Designing a minibinder against bacterial dUTPase

The target is a bacterial protein annotated as deoxyuridine 5'-triphosphate nucleotidohydrolase (dUTPase), or possibly one domain of it. Its site is a set of strands bordered by helical segments, with a mixture of basic, polar and hydrophobic side chains.

Target sequence: MEQKQVKLMDIALARSGDKGNGSNVGVIARSPEIYAFLDKELTAARVADHFSEIALGGVTRYDLPNLNAFNFLLEESLGGGGTETLITDAQGKVHGLALLHMEVNIDESLLSTIKHD

Starting binder, 69 residues: PSPKEMHEEYSRVVKAQFLRRLDAIDARIAELERNGEDASAAEAELDAADNAFNDFLDEVKKMQKLLDQ

Co-folded model of the target and the binder:
């Protein structure tokens, strides 16, 4: 079984929104098999590490298994400092795009579970 | 069917509706940009739809928590 490095966008969809005090990123796995993989690999800690270069104030993951989805709550940046004001209005889009660029190593066999329209 | 089962079915249907709408708006933006046309109105619609979808996910989370009590 061969491992392949992919970006999260190759195996999931992400949609972001603002929640006033921070942002949410919904992540929808492209198959139930991919959901099971991401359940193990796409942890709140790993997402927090990915965003550590952006200085975010913490990450909570909520599981939506009947939707093959997760909802990540990204808390406002530490003390409100270190984030440019021009970025805060688009914060949700930036977080979704940044998350989609995350790289993971996945068994190549799981990629075949994705339906190609 | 139980309240949990009804909520789960409702959630799957609504998720599919949101994703179809988001895909349609994305496709319209791509077409406008390919044609050199202004996509700003469609981009505003996408922002609103993204926020509505994330609100929906948050409501699903809250309802799952209540139904698990």
């Amino acid at each position: 079984m061969e491992q392949k490095q992919v970006k999260l966008m190759d195996i999931a969809l992400a949609r972001s929104g603002d929640k006033g005090n921070g942002s949410n990123v919904g992540v929808i796995a492209r198959s139930p098999e991919i959901y099971a993989f991401l359940d193990k690999e796409l942890t709140a800690a790993r997402v927090a590490d990915h965003f550590s270069e952006i200085a975010l104030g913490g990450v909570t993951r909520y599981d939506l298994p009947n939707l093959n989805a997760f909802n990540f709550l990204l808390e406002e940046s530490l003390g409100g400092g270190g984030t440019e004001t021009l970025i805060t209005d688009a914060q949700g889009k930036v977080h979704g795009l940044a998350l989609l660029h995350m790289e993971v190593n996945i068994d190549e066999s799981l990629l075949s579970t994705i339906k190609h329209d | 069917p139980s309240p949990k089962e009804m909520h789960e079915e409702y959630s799957r249907v609504v998720k599919a509706q949101f994703l179809r709408r988001l895909d349609a708006i994305d496709a319209r933006i791509a077409e406008l940009e390919r044609n050199g046309e202004d996509a700003s109105a469609a981009e505003a619609e996408l922002d609103a739809a993204d926020n509505a979808f994330n609100d929906f996910l948050d409501e699903v989370k809250k309802m799952q928590k209540l139904l698990d009590q």

The binder meets the site with two helices. Helix 1 touches target Arg15, Asn66 and Leu67. Helix 2 crosses the strands bearing target Arg15, Lys19, Ile28, Tyr62 and Leu64, and also reaches Leu67 and Lys93. All structures and outcomes here are model predictions, untested by experiment. Each design is made from the running best, initially the starting binder, and compared with it.

Design 1. L46R, in helix 2, comes out far behind in the prediction. Binder Leu46 only grazes target Arg15, and with arginine in its place the model cannot position the binder reliably. A likely cause is repulsion between the new positive charge and the target arginine. Leu46 stays.

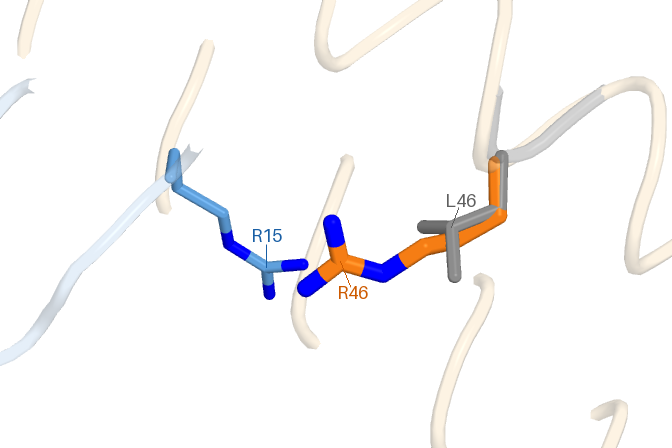
L46R overlaid on the earlier pose near target Arg15, with the old side chain gray, the new one orange and the target blue. Throughout, dashed lines are the polar contacts of just the one model drawn; the text counts only contacts that most of the models share.

Design 2. N54F, in helix 2, is predicted to bind better and becomes the running best. Binder Asn54 hydrogen-bonds to the backbone of target Arg15 and Gly26 and rests against Ser16, Gly17 and Asn24. Phenylalanine gives up those bonds but touches all the same target residues, along with Val25 and Asn71. Binder Lys61 also gains a hydrogen bond to the backbone of target Asp63 and contact with Leu64. A flat ring spread over these strands appears to be worth more than the polar contacts it replaces.

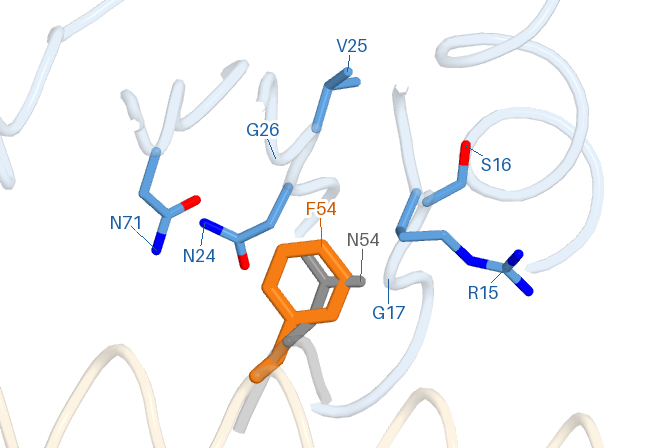
N54F among target Arg15, Ser16, Gly17, Asn24, Val25, Gly26 and Asn71.

Design 3. With F56I, in helix 2, predicted binding is much weaker. Binder Phe56 lies against target Leu67, whereas the isoleucine variant yields no trustworthy complex. Both side chains are hydrophobic, so the shorter, branched one may lack the necessary reach or shape. Phe56 is kept.

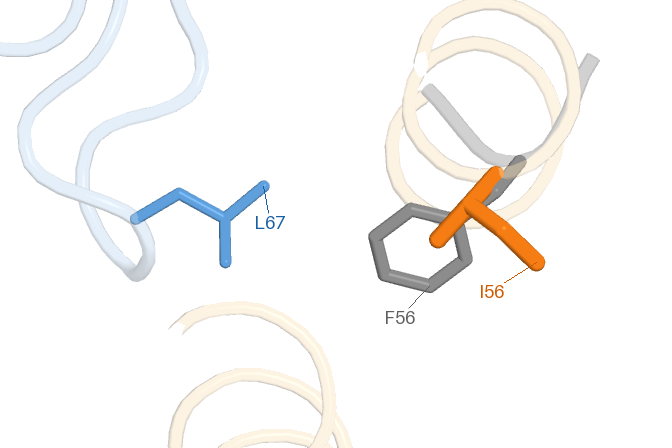
F56I beside target Leu67.

Design 4. D50A, in helix 2, is far less likely to bind, by the model. Binder Asp50 forms a salt bridge with target Arg15, which alanine cannot do, and the variant finds no dependable placement. This charge pair probably helps anchor the helix, and Asp50 stays.

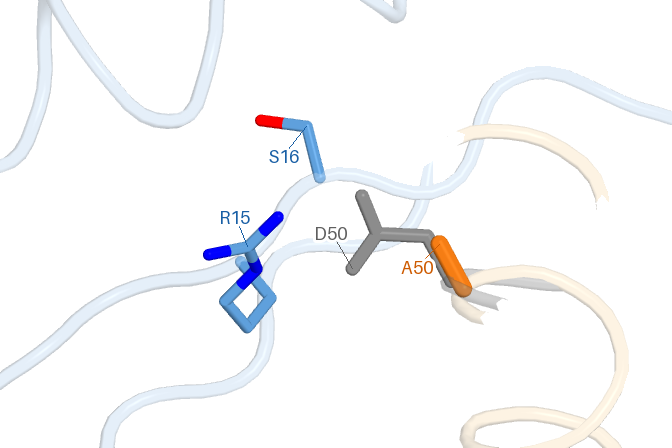
D50A overlaid on the earlier pose, with target Arg15 and Ser16.

Design 5. K15R, in helix 1, is predicted to bind much worse and is dropped. Binder Lys15 leans on target Leu67 and hydrogen-bonds to its backbone. Arginine preserves the charge, yet the binder's position becomes uncertain. Its broader end group may fit poorly here, though there are no reliable contacts to confirm that.

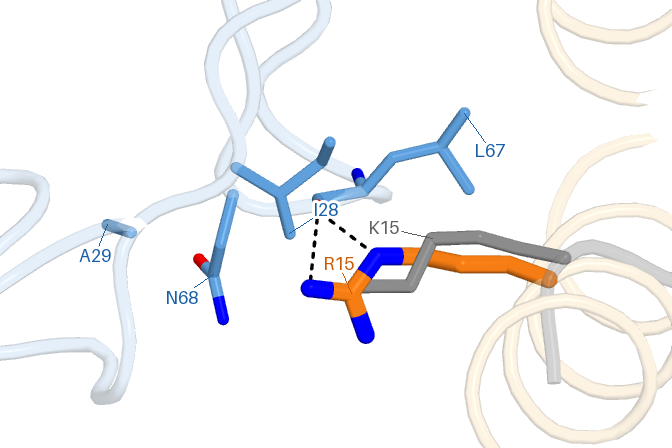
K15R near target Ile28, Ala29, Leu67 and Asn68.

Design 6. R12A, in helix 1, falls far behind in the prediction. In the running best, binder Arg12 hydrogen-bonds to target Asn66. An alanine side chain cannot supply that bond, and the model settles on no convincing arrangement. Arg12 may help hold this end of the helix to the target, and it is retained.

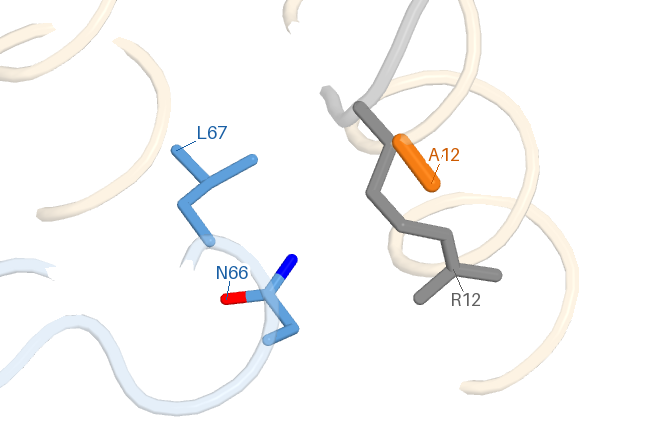
R12A with target Asn66 and Leu67.

Design 7. V60Y, in helix 2, makes predicted binding far weaker. Binder Val60 nestles against target Leu64 and Leu67, while the tyrosine variant has no well-defined bound position. The space by these leucines plausibly suits a compact hydrophobic group better than a large ring with a polar tip. Val60 stays.

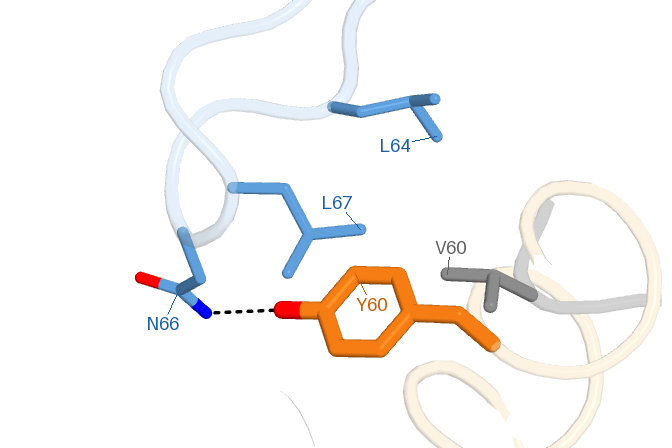
V60Y beside target Leu64, Asn66 and Leu67.

Design 8. K15G+L22T, both in helix 1, is predicted to bind far worse. Binder Gly15 loses the lysine's backbone hydrogen bond to target Leu67 and hardly reaches that residue, while Thr22 still touches target Arg15 as leucine does. Binder Leu19 gains contact with target Ile28, but Glu8 loses its backbone hydrogen bond to target Asn66, and Lys61 lets go of target Asp63 and Leu64. Glycine may both remove packing and loosen the helix, although the two edits cannot be judged separately. Neither is kept.

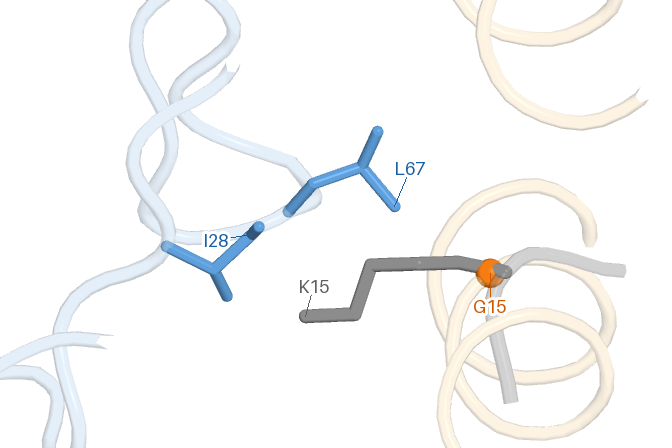
K15G with target Ile28 and Leu67.

Design 9. L46F, in helix 2, is much less likely to bind, by the model. Replacing the leucine that skims target Arg15 again leaves no reliable complex. Phenylalanine is uncharged, so repulsion cannot account for both this result and L46R. Limited room, or a role for Leu46 in the binder's own fold, would fit both. The leucine remains.

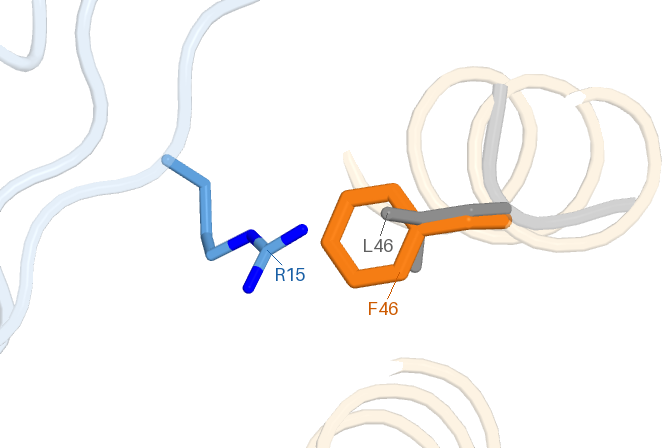
L46F overlaid on the earlier pose beside target Arg15.

Design 10. K15L+L22F, both in helix 1, comes out ahead in the prediction and becomes the running best. Binder Leu15 gives up the backbone hydrogen bond to target Leu67 but sits against both Leu67 and Ile28. Binder Phe22 takes over the leucine's contact with target Arg15. Elsewhere, binder Phe54 loses touch with target Gly17, and Lys61 loses its bond to target Asp63. Leucine suits hydrophobic neighbours, and aromatic rings often lie well against arginine, so either edit or both could be responsible.

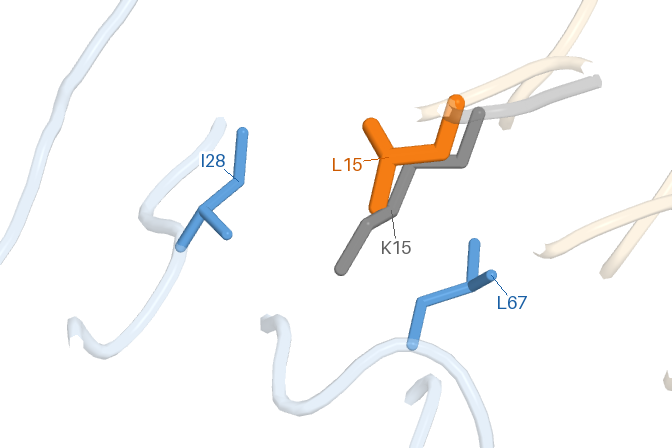
K15L with target Ile28 and Leu67.

Design 11. With V60S, in helix 2, predicted binding is weaker. Where binder Val60 presses on target Leu64 and Leu67, serine merely brushes them and Asn66. Taken with V60Y, this suggests a need for a nonpolar side chain that fills the space without crowding it. Valine is kept.

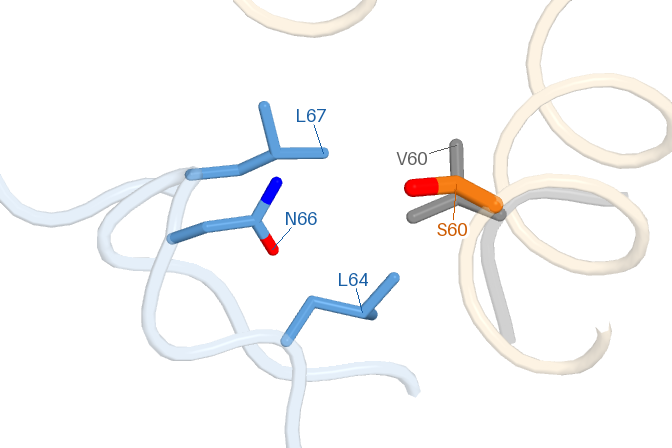
V60S near target Leu64, Asn66 and Leu67.

Design 12. L57F, in helix 2, comes out about level in the prediction. Binder Phe57 keeps the leucine's contacts with target Leu64 and Asn71 and adds Leu67, but binder Phe54 loses its own contact with Asn71. The gain and loss may cancel. The running best keeps Leu57.

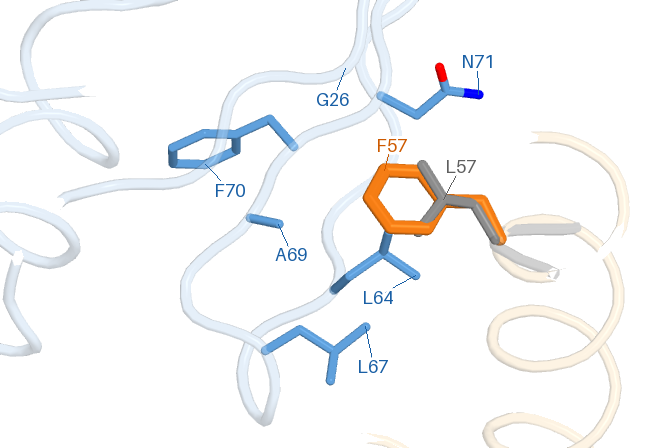
L57F among target Gly26, Leu64, Leu67, Ala69, Phe70 and Asn71.

Design 13. D58E, in helix 2, leaves predicted binding essentially unchanged. Binder Asp58 forms a salt bridge with target Lys19, whereas the longer glutamate makes no lasting contact with the target. That bridge seems to contribute little, as is common for charge pairs open to water. Asp58 stays.

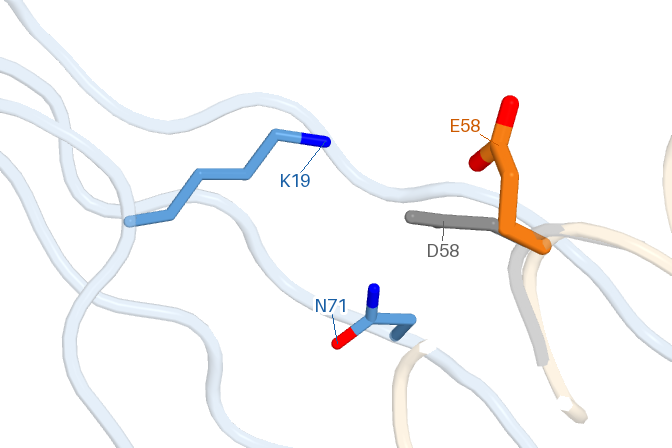
D58E with target Lys19 and Asn71.

Design 14. L46E+D50W, both in helix 2, comes out far behind in the prediction. Binder Trp50 touches target Arg15 but cannot keep the aspartate's salt bridge. Binder Glu46, in place of a leucine that scarcely reaches that arginine, now pairs with it, as does Asp47. Binder Asp55 also pairs with target Lys19, and Phe53 gains target Ile28, but both Phe22 and Phe53 come off target Arg15. The new charge pairs apparently cannot replace the original arrangement around the arginine. Either edit could be at fault, and both are dropped.

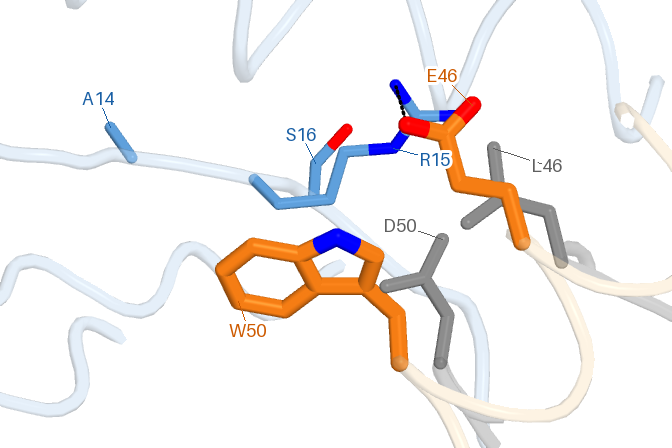
L46E+D50W around target Ala14, Arg15 and Ser16.

Design 15. D50H+F54Y, both in helix 2, is predicted to bind much worse. Binder His50 touches target Arg15 without the salt bridge. Binder Tyr54 keeps target Asn24 but leaves Arg15, Ser16, Val25, Gly26 and Asn71 for Gly17 and Lys19, and that lysine switches partners from binder Asp58 to Asp55. Given D50A, losing the aspartate could be enough to explain the result, although the added hydroxyl may also displace the ring. Neither edit is carried forward.

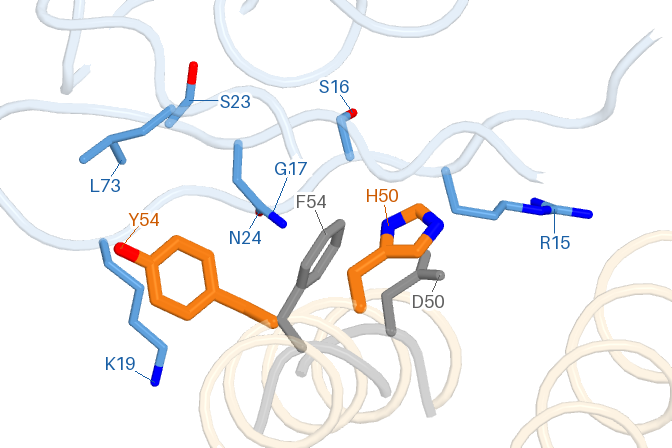
D50H+F54Y with target residues including Arg15, Ser16, Gly17, Lys19 and Asn24.

Design 16. E8Q, in helix 1, is about as likely to bind as the running best, by the model. Binder Gln8 still rests on target Asn66, though the backbone hydrogen bond seen with glutamate is gone. Neither that bond nor the negative charge appears essential. Glu8 is retained.

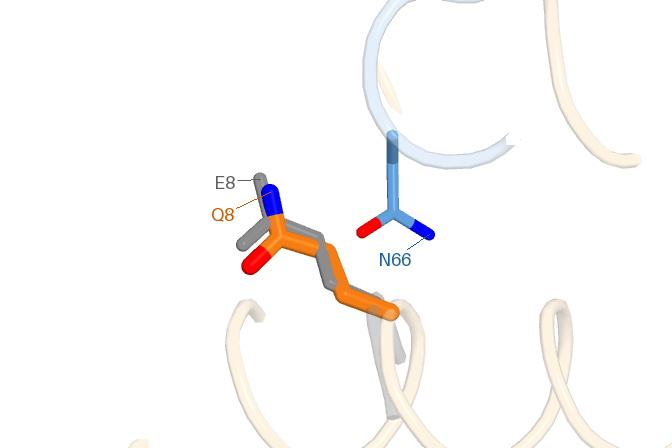
E8Q beside target Asn66.

Design 17. F22E, in helix 1, is predicted to bind worse. Binder Glu22 touches target Arg15 as the ring does, but forms no salt bridge despite its opposite charge. Binder Phe56 also loses contact with target Leu67. Nonpolar packing seems more useful here than another acid, and Phe22 stays.

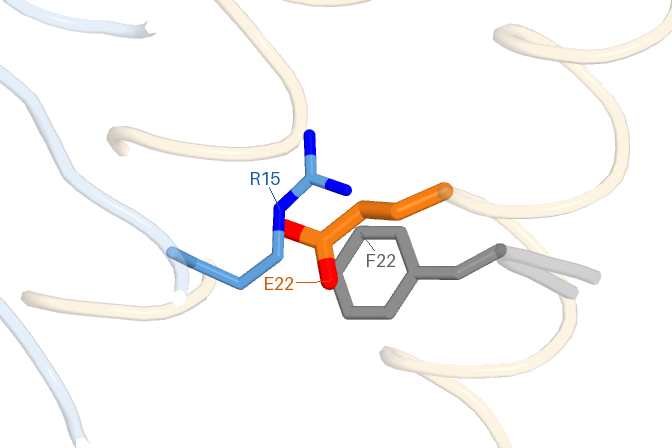
F22E beside target Arg15.

Design 18. With K61I, in helix 2, predicted binding is stronger, giving a new running best. Binder Lys61 lies against target Tyr62, while isoleucine engages both Tyr62 and Leu64. A branched hydrophobic side chain probably matches this patch better than a flexible, charged one, even though binder Phe54 loses contact with target Val25.

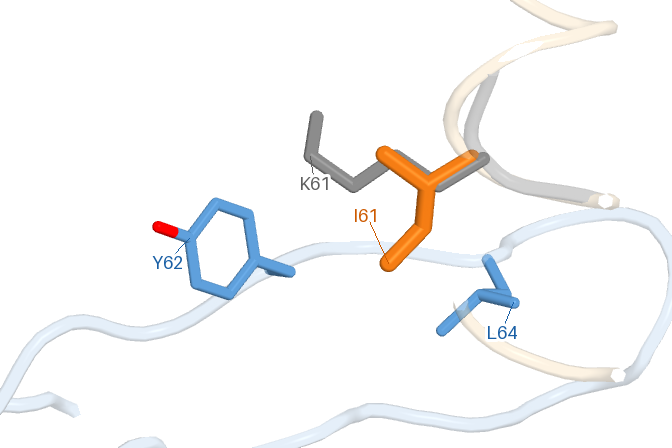
K61I with target Tyr62 and Leu64.

Design 19. D26N, in helix 1, makes no clear difference to predicted binding. The salt bridge from binder Asp26 to target Arg15 gives way to a glancing contact from the neutral asparagine. The contrast with D50A suggests that acids pairing with the same arginine can differ greatly in importance. Asp26 is kept.

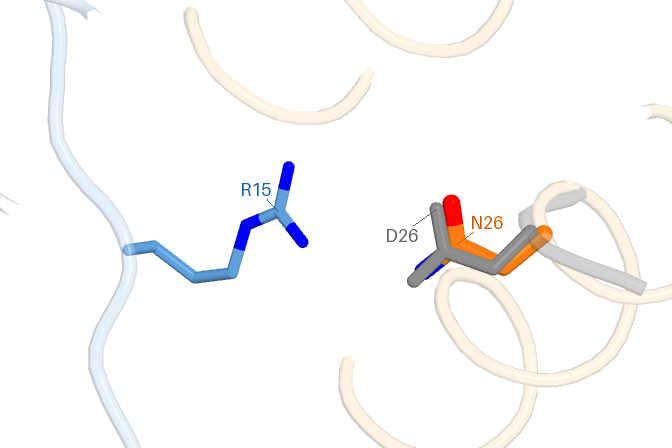
D26N beside target Arg15.

The best design overall is design 18, which carries K15L+L22F+N54F+K61I. It is predicted to bind far better than the starting binder, and the model is confident in its interface.

Final binder sequence: PSPKEMHEEYSRVVLAQFLRRFDAIDARIAELERNGEDASAAEAELDAADNAFFDFLDEVIKMQKLLDQ

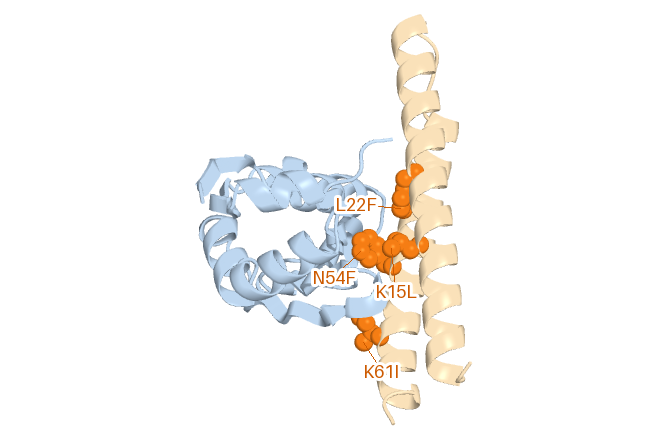
The whole final complex, with the target pale blue, the binder pale orange and the side chains changed by K15L+L22F+N54F+K61I as orange spheres.

The predictions favor a binder that surrounds target Arg15 with a well-placed acid and aromatic rings. Binder Asp50 supplies the salt bridge that seems to matter most, with Phe22, Phe53 and Phe54 against the same arginine. Phe54 also covers target Ser16, Asn24 and Asn71.

Along target Ile28, Tyr62, Leu64 and Leu67, the predictions favor hydrophobic side chains of suitable size: phenylalanine at binder position 56, leucine or phenylalanine at 57, valine at 60 and isoleucine at 61. Leucine at 15 fits this pattern, though it is tested only together with Phe22. Binder Arg12, which hydrogen-bonds to target Asn66, is also worth keeping, whereas the charges at binder positions 8 and 26 and the salt bridge from 58 each look dispensable.

By the model, the changes to avoid in the binder are replacing Asp50, putting a bulkier residue at 46, shortening Arg12 or Phe56, and placing arginine at 15, glutamate at 22, or serine or tyrosine at 60. Glycine at 15 and tyrosine at 54 are suspect, but the evidence comes only from paired edits. Across these designs, predicted gains accompany better-fitting nonpolar contacts rather than additional salt bridges.